# Tuning a minibinder against a HicB family antitoxin

The target is a toxin-antitoxin system HicB family antitoxin from a Pyrinomonadaceae bacterium.

Target sequence: MNAAQYTYEAMWSEEERTFIARVTEFPSLAARGDSRGSSLRSLRRVVDAVVKDLAKSGEEIPEPSNGNKRGKK

Starting binder: SIEELREIAERLYEKYRDRDDVANALFNILEALGASEEKRREAWKILLHFLRAFYKENPDPEVEEAIEILEELLA

Structure prediction before any mutation:
Amino acid sequence: MNAAQYTYEAMWSEEERTFIARVTEFPSLAARGDSRGSSLRSLRRVVDAVVKDLAKSGEEIPEPSNGNKRGKK
Amino acid sequence: SIEELREIAERLYEKYRDRDDVANALFNILEALGASEEKRREAWKILLHFLRAFYKENPDPEVEEAIEILEELLA
Repeated sequence: MNAAQYTYEAMWSEEERTFIARVTEFPSLAARGDSRGSSLRSLRRVVDAVVKDLAKSGEEIPEPSNGNKRGKK
Repeated sequence: SIEELREIAERLYEKYRDRDDVANALFNILEALGASEEKRREAWKILLHFLRAFYKENPDPEVEEAIEILEELLA
């Protein structure tokens, strides 16, 4: 499973005065950064590490939530 | 214990403040302390995987301690 296929977004938080990135497939994760790009990059690295360990332990890895994951007839 | 996790996570957060991904992961661990038990467990399960991956590249005994505390809390 490739973490690049997950759904990421980053939004400016006025309350925290920072960008907060989130990923749909891991709703418990957030990453903060000084820019949209830095927050997304940080989150991607966290997710990459998590997926790597899940794969190594043989645990299930969340599927991308794009809704169309099978080319059925 | 939860208090042991808070102490070690706060120490690690300061220690790795210059590593954005690590600092963010530790911040998530600490932020989850204010959530319901169900949401806290969800967050910590994910972050345990991060800490395990990080430990393999950076064998810091305090990271190992954090992993052990999380494993016990999630057992």

Every structure and binding change here is a computational prediction, not an experimental observation.

## Round 1: N24I and A43S

Binder N24, in helix 2, rests on target A31 and hydrogen-bonds to target S42 and the R32 backbone. Binder A43 only grazes target S28.

The pair is predicted to bind more weakly than the starting design, which stays the reference. S43 still grazes S28, while I24 packs on target A31, S42 and V46. Isoleucine's side chain cannot hydrogen-bond, and binder D20 also loses its backbone bond to S42, so lost polar contacts are the likely cost.

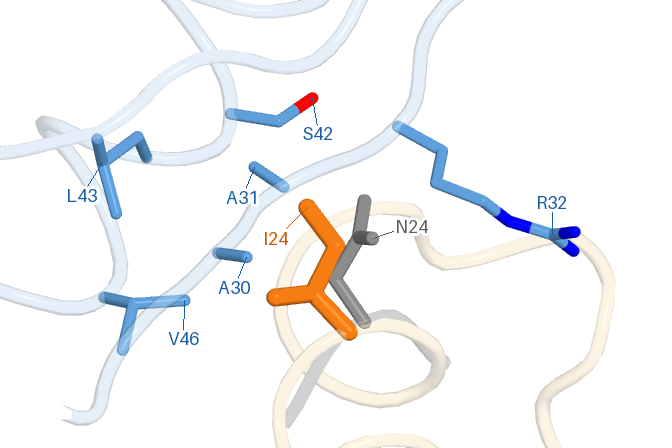
N24I near target A31, R32 and S42, with the old side chain gray, the new one orange and target residues blue. Dashes in these pictures mark polar contacts in a single prediction; the discussion ignores those that don't recur across predictions.

## Round 2: N24Y and K56Q

The hydrogen-bonding N24 becomes tyrosine. Binder K56, which sits near the like charge of the target's own K56, becomes glutamine.

The calculation strongly disfavors this variant. Y24 moves onto target I20 and A30, and Q56 hardly reaches the target. Binder D20 trades target S42 for R32, while binder D21 and F27 lose their packing. The ring may be too bulky here, displacing helix 2.

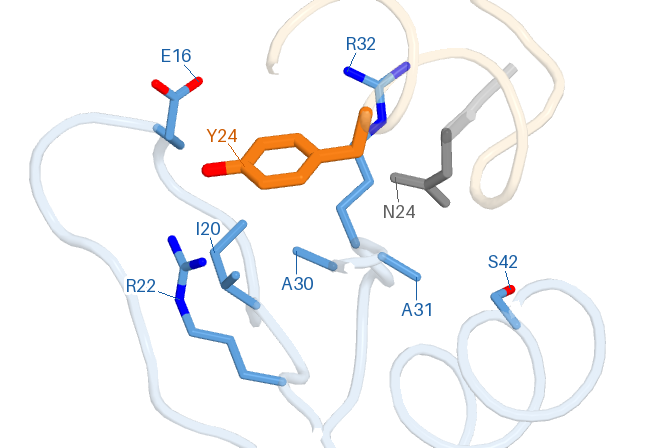
N24Y with target I20, A30, A31, R32 and S42.

## Round 3: N28Y and F50M

Binder N28 hydrogen-bonds to the backbone of target A30. Binder F50, in helix 3, lies against V46 and A49 of a target helix.

Predicted binding is far weaker, and the model cannot place the binder reliably. Crowding at 28 or the missing ring at 50 could be responsible.

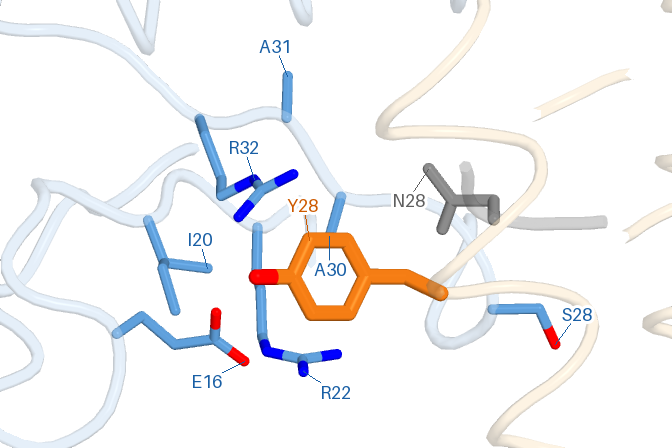
N28Y near target S28, A30, A31 and R32.

## Round 4: D21Y and H49I

Binder D21 leans on target R45. Binder H49 packs on target V50, D53 and L54 and hydrogen-bonds to D53.

This pair is strongly disfavored, with no dependable bound structure. Isoleucine cannot reproduce histidine's hydrogen bond, and tyrosine removes a negative charge beside an arginine, but their effects cannot be separated.

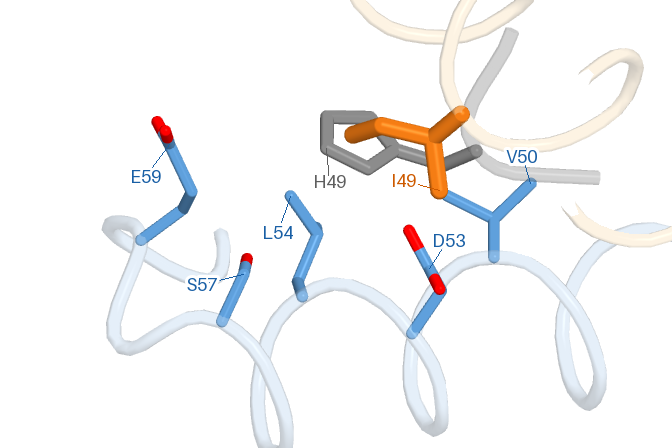
H49I with target V50, D53 and L54.

## Round 5: A9V and E64K

Neither binder A9, in helix 1, nor binder E64, in helix 4, makes steady contact with the target.

The variant is predicted to bind more tightly and becomes the reference, carrying both changes forward. The new residues also stay off the target, so contacts do not explain the gain.

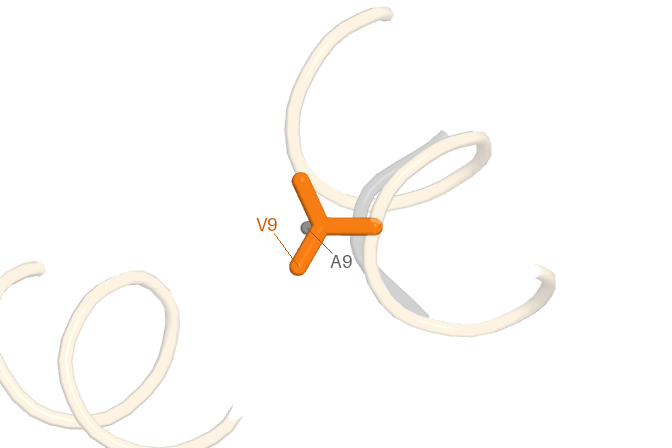
A9V, with no target residue close enough to be drawn.

## Round 6: R19Q and I46N

Binder R19 sits in a loop with no lasting target contact. Binder I46 fills a hydrophobic patch formed by target F26, L29 and V50.

The calculation disfavors the pair. Q19 remains off the interface, and N46 keeps only L29. A polar amide is probably a poor match for this greasy surface.

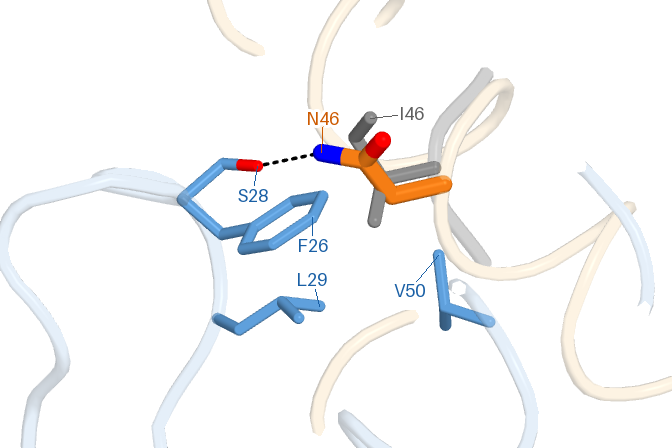
I46N beside target F26, L29 and V50.

## Round 7: N28M and I46V

Methionine replaces binder N28, which bonds to the target A30 backbone. Valine shortens binder I46 on the hydrophobic patch.

Tighter binding is predicted, and both changes join the reference. Binder V46 keeps target F26, L29 and V50, while M28 gives up the hydrogen bond to pack on target L29 and A30. Broader hydrophobic coverage may explain the gain, though this round cannot divide the credit.

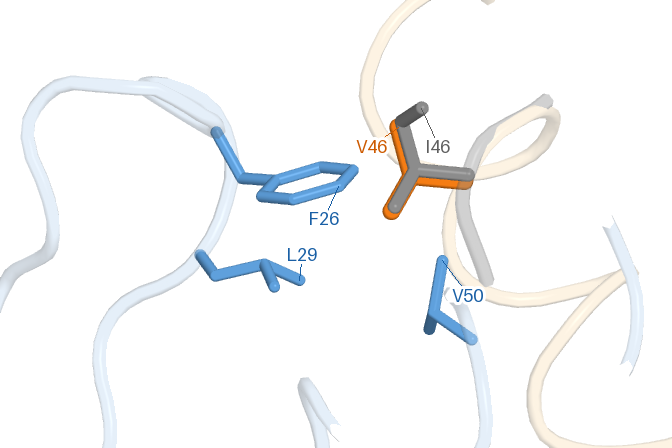
I46V against target F26, L29 and V50.

## Round 8: F27L and M28N

Binder F27 lies on target R32, and binder M28 covers target L29 and A30.

This variant is predicted to bind more weakly than the reference. L27 still packs on R32. N28 touches A30 and regains the backbone bond but leaves L29, which suggests that the bond does not repay the lost packing.

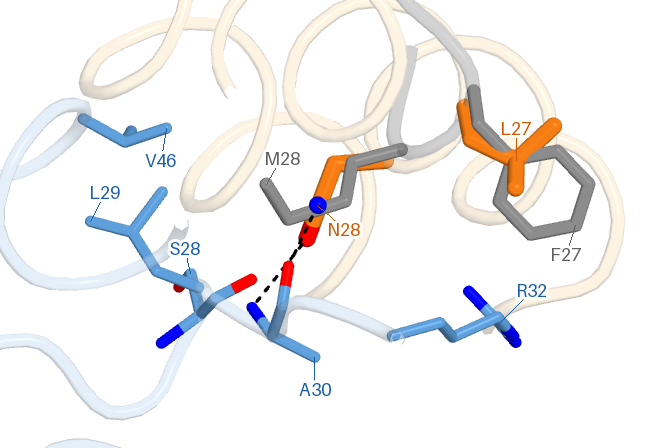
F27L and M28N near target L29, A30 and R32.

## Round 9: F27I and L47E

Binder F27, on target R32, becomes isoleucine. Binder L47, on target L29, becomes glutamate.

The calculation is heavily against the pair and finds no convincing pose. Burying a charge against L29 would be costly, although isoleucine's branched shape may contribute too.

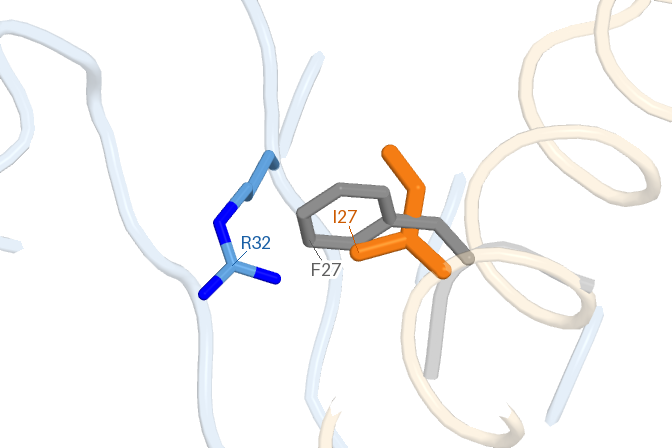
F27I beside target R32.

## Round 10: I8V and F27L

Binder I8 has no steady target contact, while binder F27 rests on target R32.

Predicted binding is about the same, and the reference stays. V8 remains off the target, and L27 keeps the R32 contact. Leucine seems an adequate substitute for the ring, pointing to M28N as the cost in round 8.

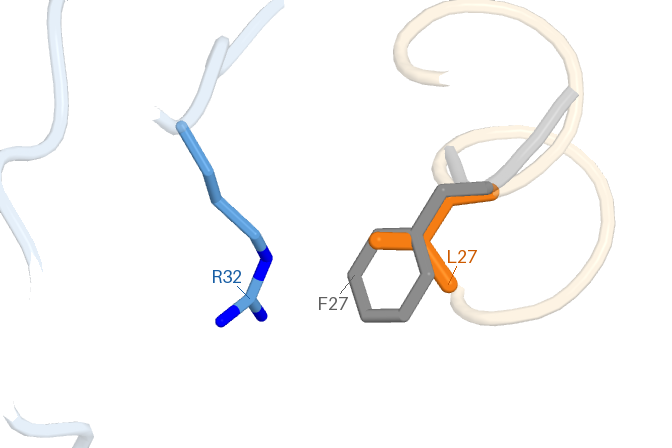
F27L beside target R32.

## Round 11: M28N and E62D

Binder M28, on target L29 and A30, reverts to asparagine. Binder E62, off the interface in helix 4, becomes aspartate.

The result is weaker predicted binding. N28 has only its bond to the A30 backbone, and D62 makes no steady contact. Together with round 8, this suggests that methionine's packing is worth more than that bond.

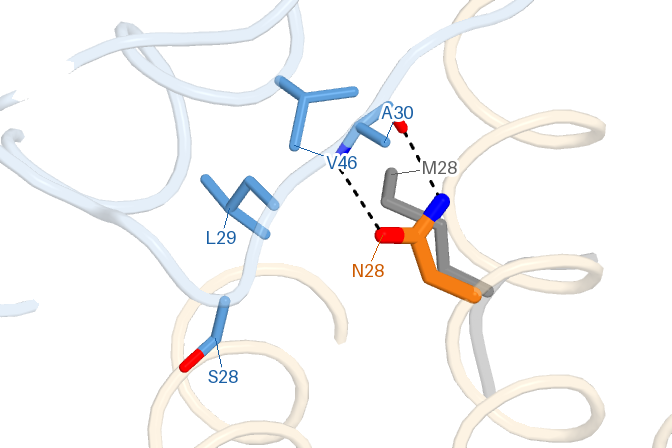
M28N near target L29 and A30.

## Round 12: F27L and V46N

Binder F27 contacts target R32, and binder V46 covers target F26, L29 and V50.

The pair is disfavored. L27 holds its contact. N46 keeps F26 and L29 and hydrogen-bonds to target S28, which binder E42 now touches, but it loses V50. Since F27L appeared tolerated in round 10, polarity at 46 is the likelier problem.

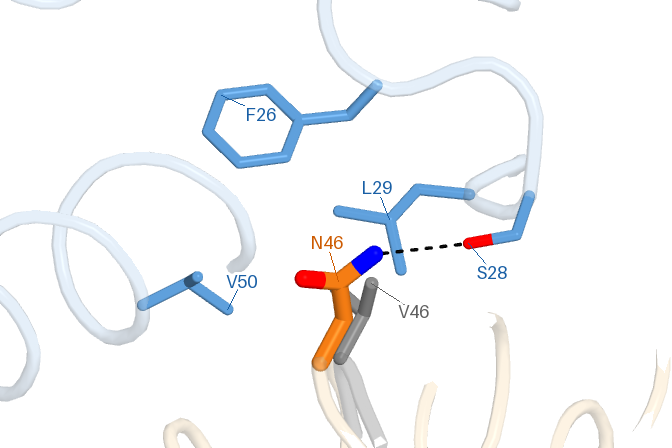
V46N with target F26, S28, L29 and V50.

## Round 13: E31Y and L47Y

Binder E31 forms a salt bridge with target R32 while sitting near the like charge of target E16. Binder L47 packs on target L29.

The double tyrosine variant is predicted to bind more weakly. Y31 has no steady contact. Y47 stays on L29 and bonds to the target A30 backbone, but binder M28 loses L29. Either the missing salt bridge or crowding by the ring could explain it.

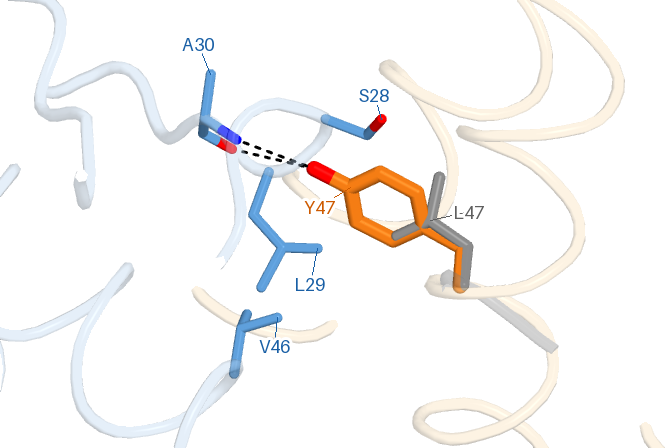
L47Y near target L29 and A30.

## Round 14: H49D and F50S

Binder H49 bonds to target D53 and packs beside it, while binder F50 covers target V46 and A49.

Predicted binding falls sharply, and no reliable complex emerges. Aspartate would likely repel D53, and serine would leave the hydrophobic face of the target helix largely uncovered.

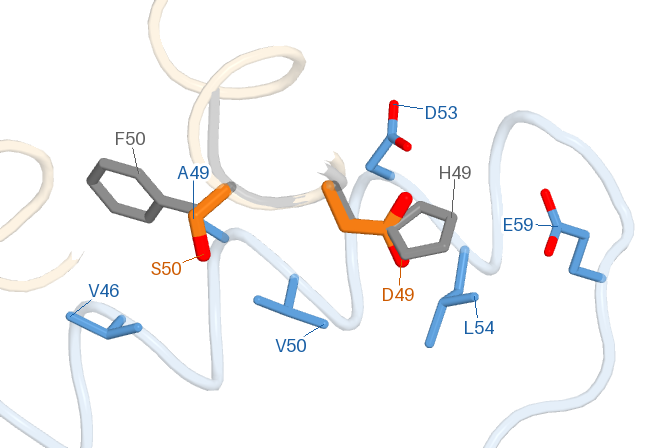
H49D and F50S laid onto the earlier design's pose, near target V46, A49, V50 and D53.

## Round 15: E31R and F50L

Binder E31, the salt-bridge partner of target R32, reverses its charge. Binder F50, on target V46 and A49, becomes leucine.

The calculation strongly disfavors this combination. R31 lands near positively charged target R22, and L50 touches target V46 and V50 but not A49. Binder D20 and N24 lose their bonds to target S42, and binder L47 leaves target L29. New contacts, including a salt bridge from binder D21 to target R45, apparently cannot offset this rearrangement, which either change might cause.

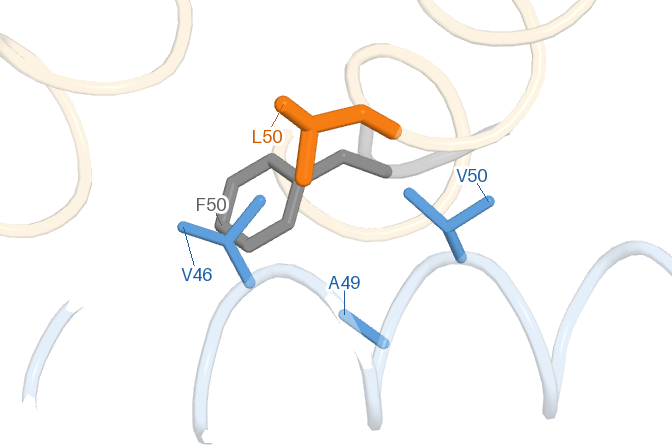
F50L against target V46, A49 and V50.

## Round 16: D21H and R52H

Binder D21 touches target R45, and binder R52 packs on target D53.

The calculation rates the pair about level with the reference, which is kept. H21 packs on target S42 and R45, H52 only brushes D53, and binder M28 gains target V46. Small gains and losses may cancel, or these positions may simply be forgiving.

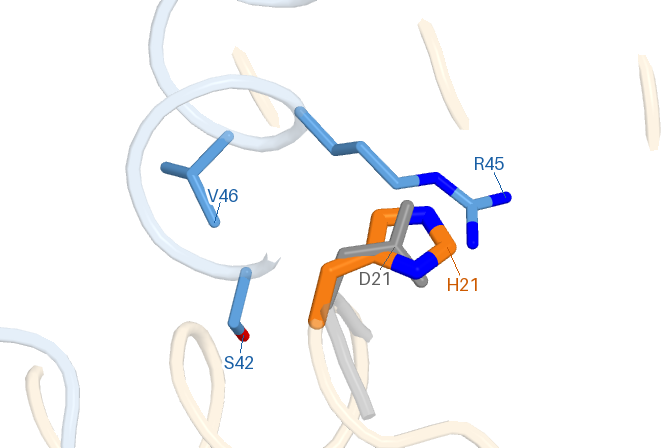
D21H beside target S42, R45 and V46.

## Round 17: N24S and M28N

Binder N24 bonds to target S42 and the R32 backbone, and binder M28 packs on target L29 and A30.

Weaker binding is predicted. S24 keeps target A31 and the R32 bond, but both it and binder D20 lose their bonds to S42. N28 again bonds to A30 and leaves L29. M28N could account for the drop, so serine's own cost is uncertain.

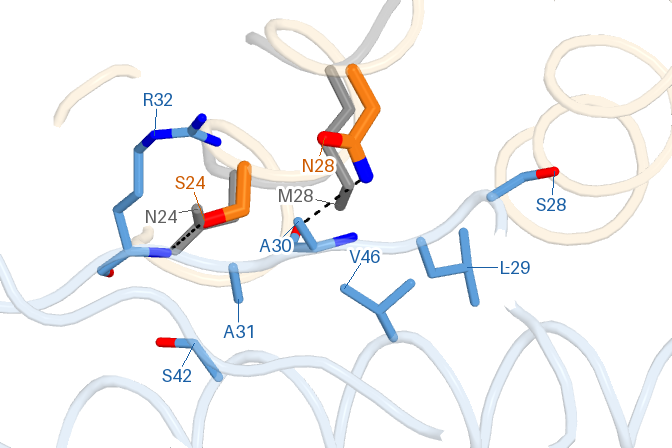
N24S and M28N with target L29, A30, A31, R32 and S42.

## Round 18: D20Y and R52K

Binder D20 hydrogen-bonds through its backbone to target S42, and binder R52 rests on target D53.

Predicted binding is essentially unchanged, so the reference stands. K52 keeps the D53 contact, while Y20 only skims S42. The backbone bond from position 20 therefore seems dispensable.

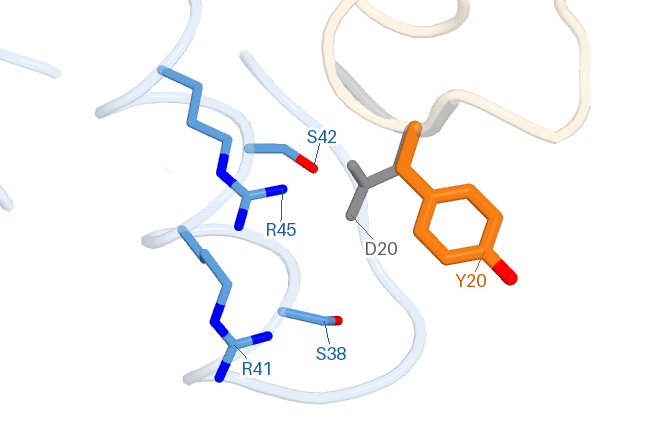
D20Y near target S38, R41, S42 and R45.

## What this target wants

The best design is the round 7 reference, carrying A9V, N28M, I46V and E64K. It has a confidently modelled interface and is predicted to bind more tightly than the start.

Final binder: SIEELREIVERLYEKYRDRDDVANALFMILEALGASEEKRREAWKVLLHFLRAFYKENPDPEVKEAIEILEELLA

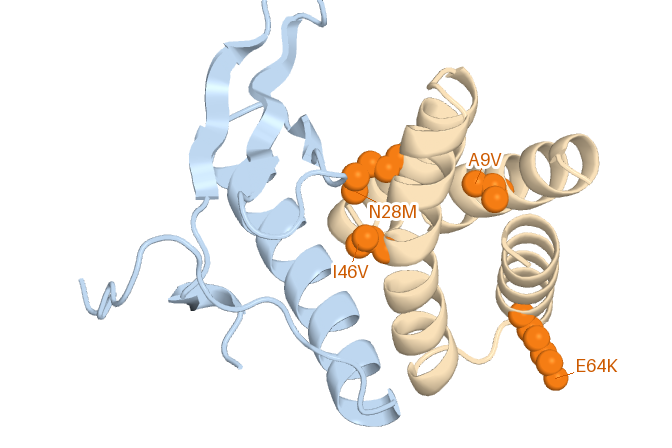
The final complex, with the target pale blue, the binder pale orange and the changed side chains as orange spheres.

The predictions favor hydrophobic coverage of target L29 and its neighbors by binder helices 2 and 3. That means methionine at binder position 28, valine or isoleucine at 46, and leucine at 47. Variants with asparagine at 28 or 46 are disfavored even when it makes a hydrogen bond.

Binder F50 and H49 cover the target helix, with the histidine also bonding to target D53. Every variant replacing either is strongly disfavored, though always alongside another change.

Around target R32, the predictions favor keeping binder N24 for its hydrogen bonds and E31 for its salt bridge, again on evidence from paired changes. Phenylalanine or leucine suits binder position 27, and positions 20, 21 and 52 tolerate some substitution.

The calculation argues against tyrosine at binder positions 24, 28 or 47, an acid at 47 or 49, and a positive charge at 31, although none of these is tested alone.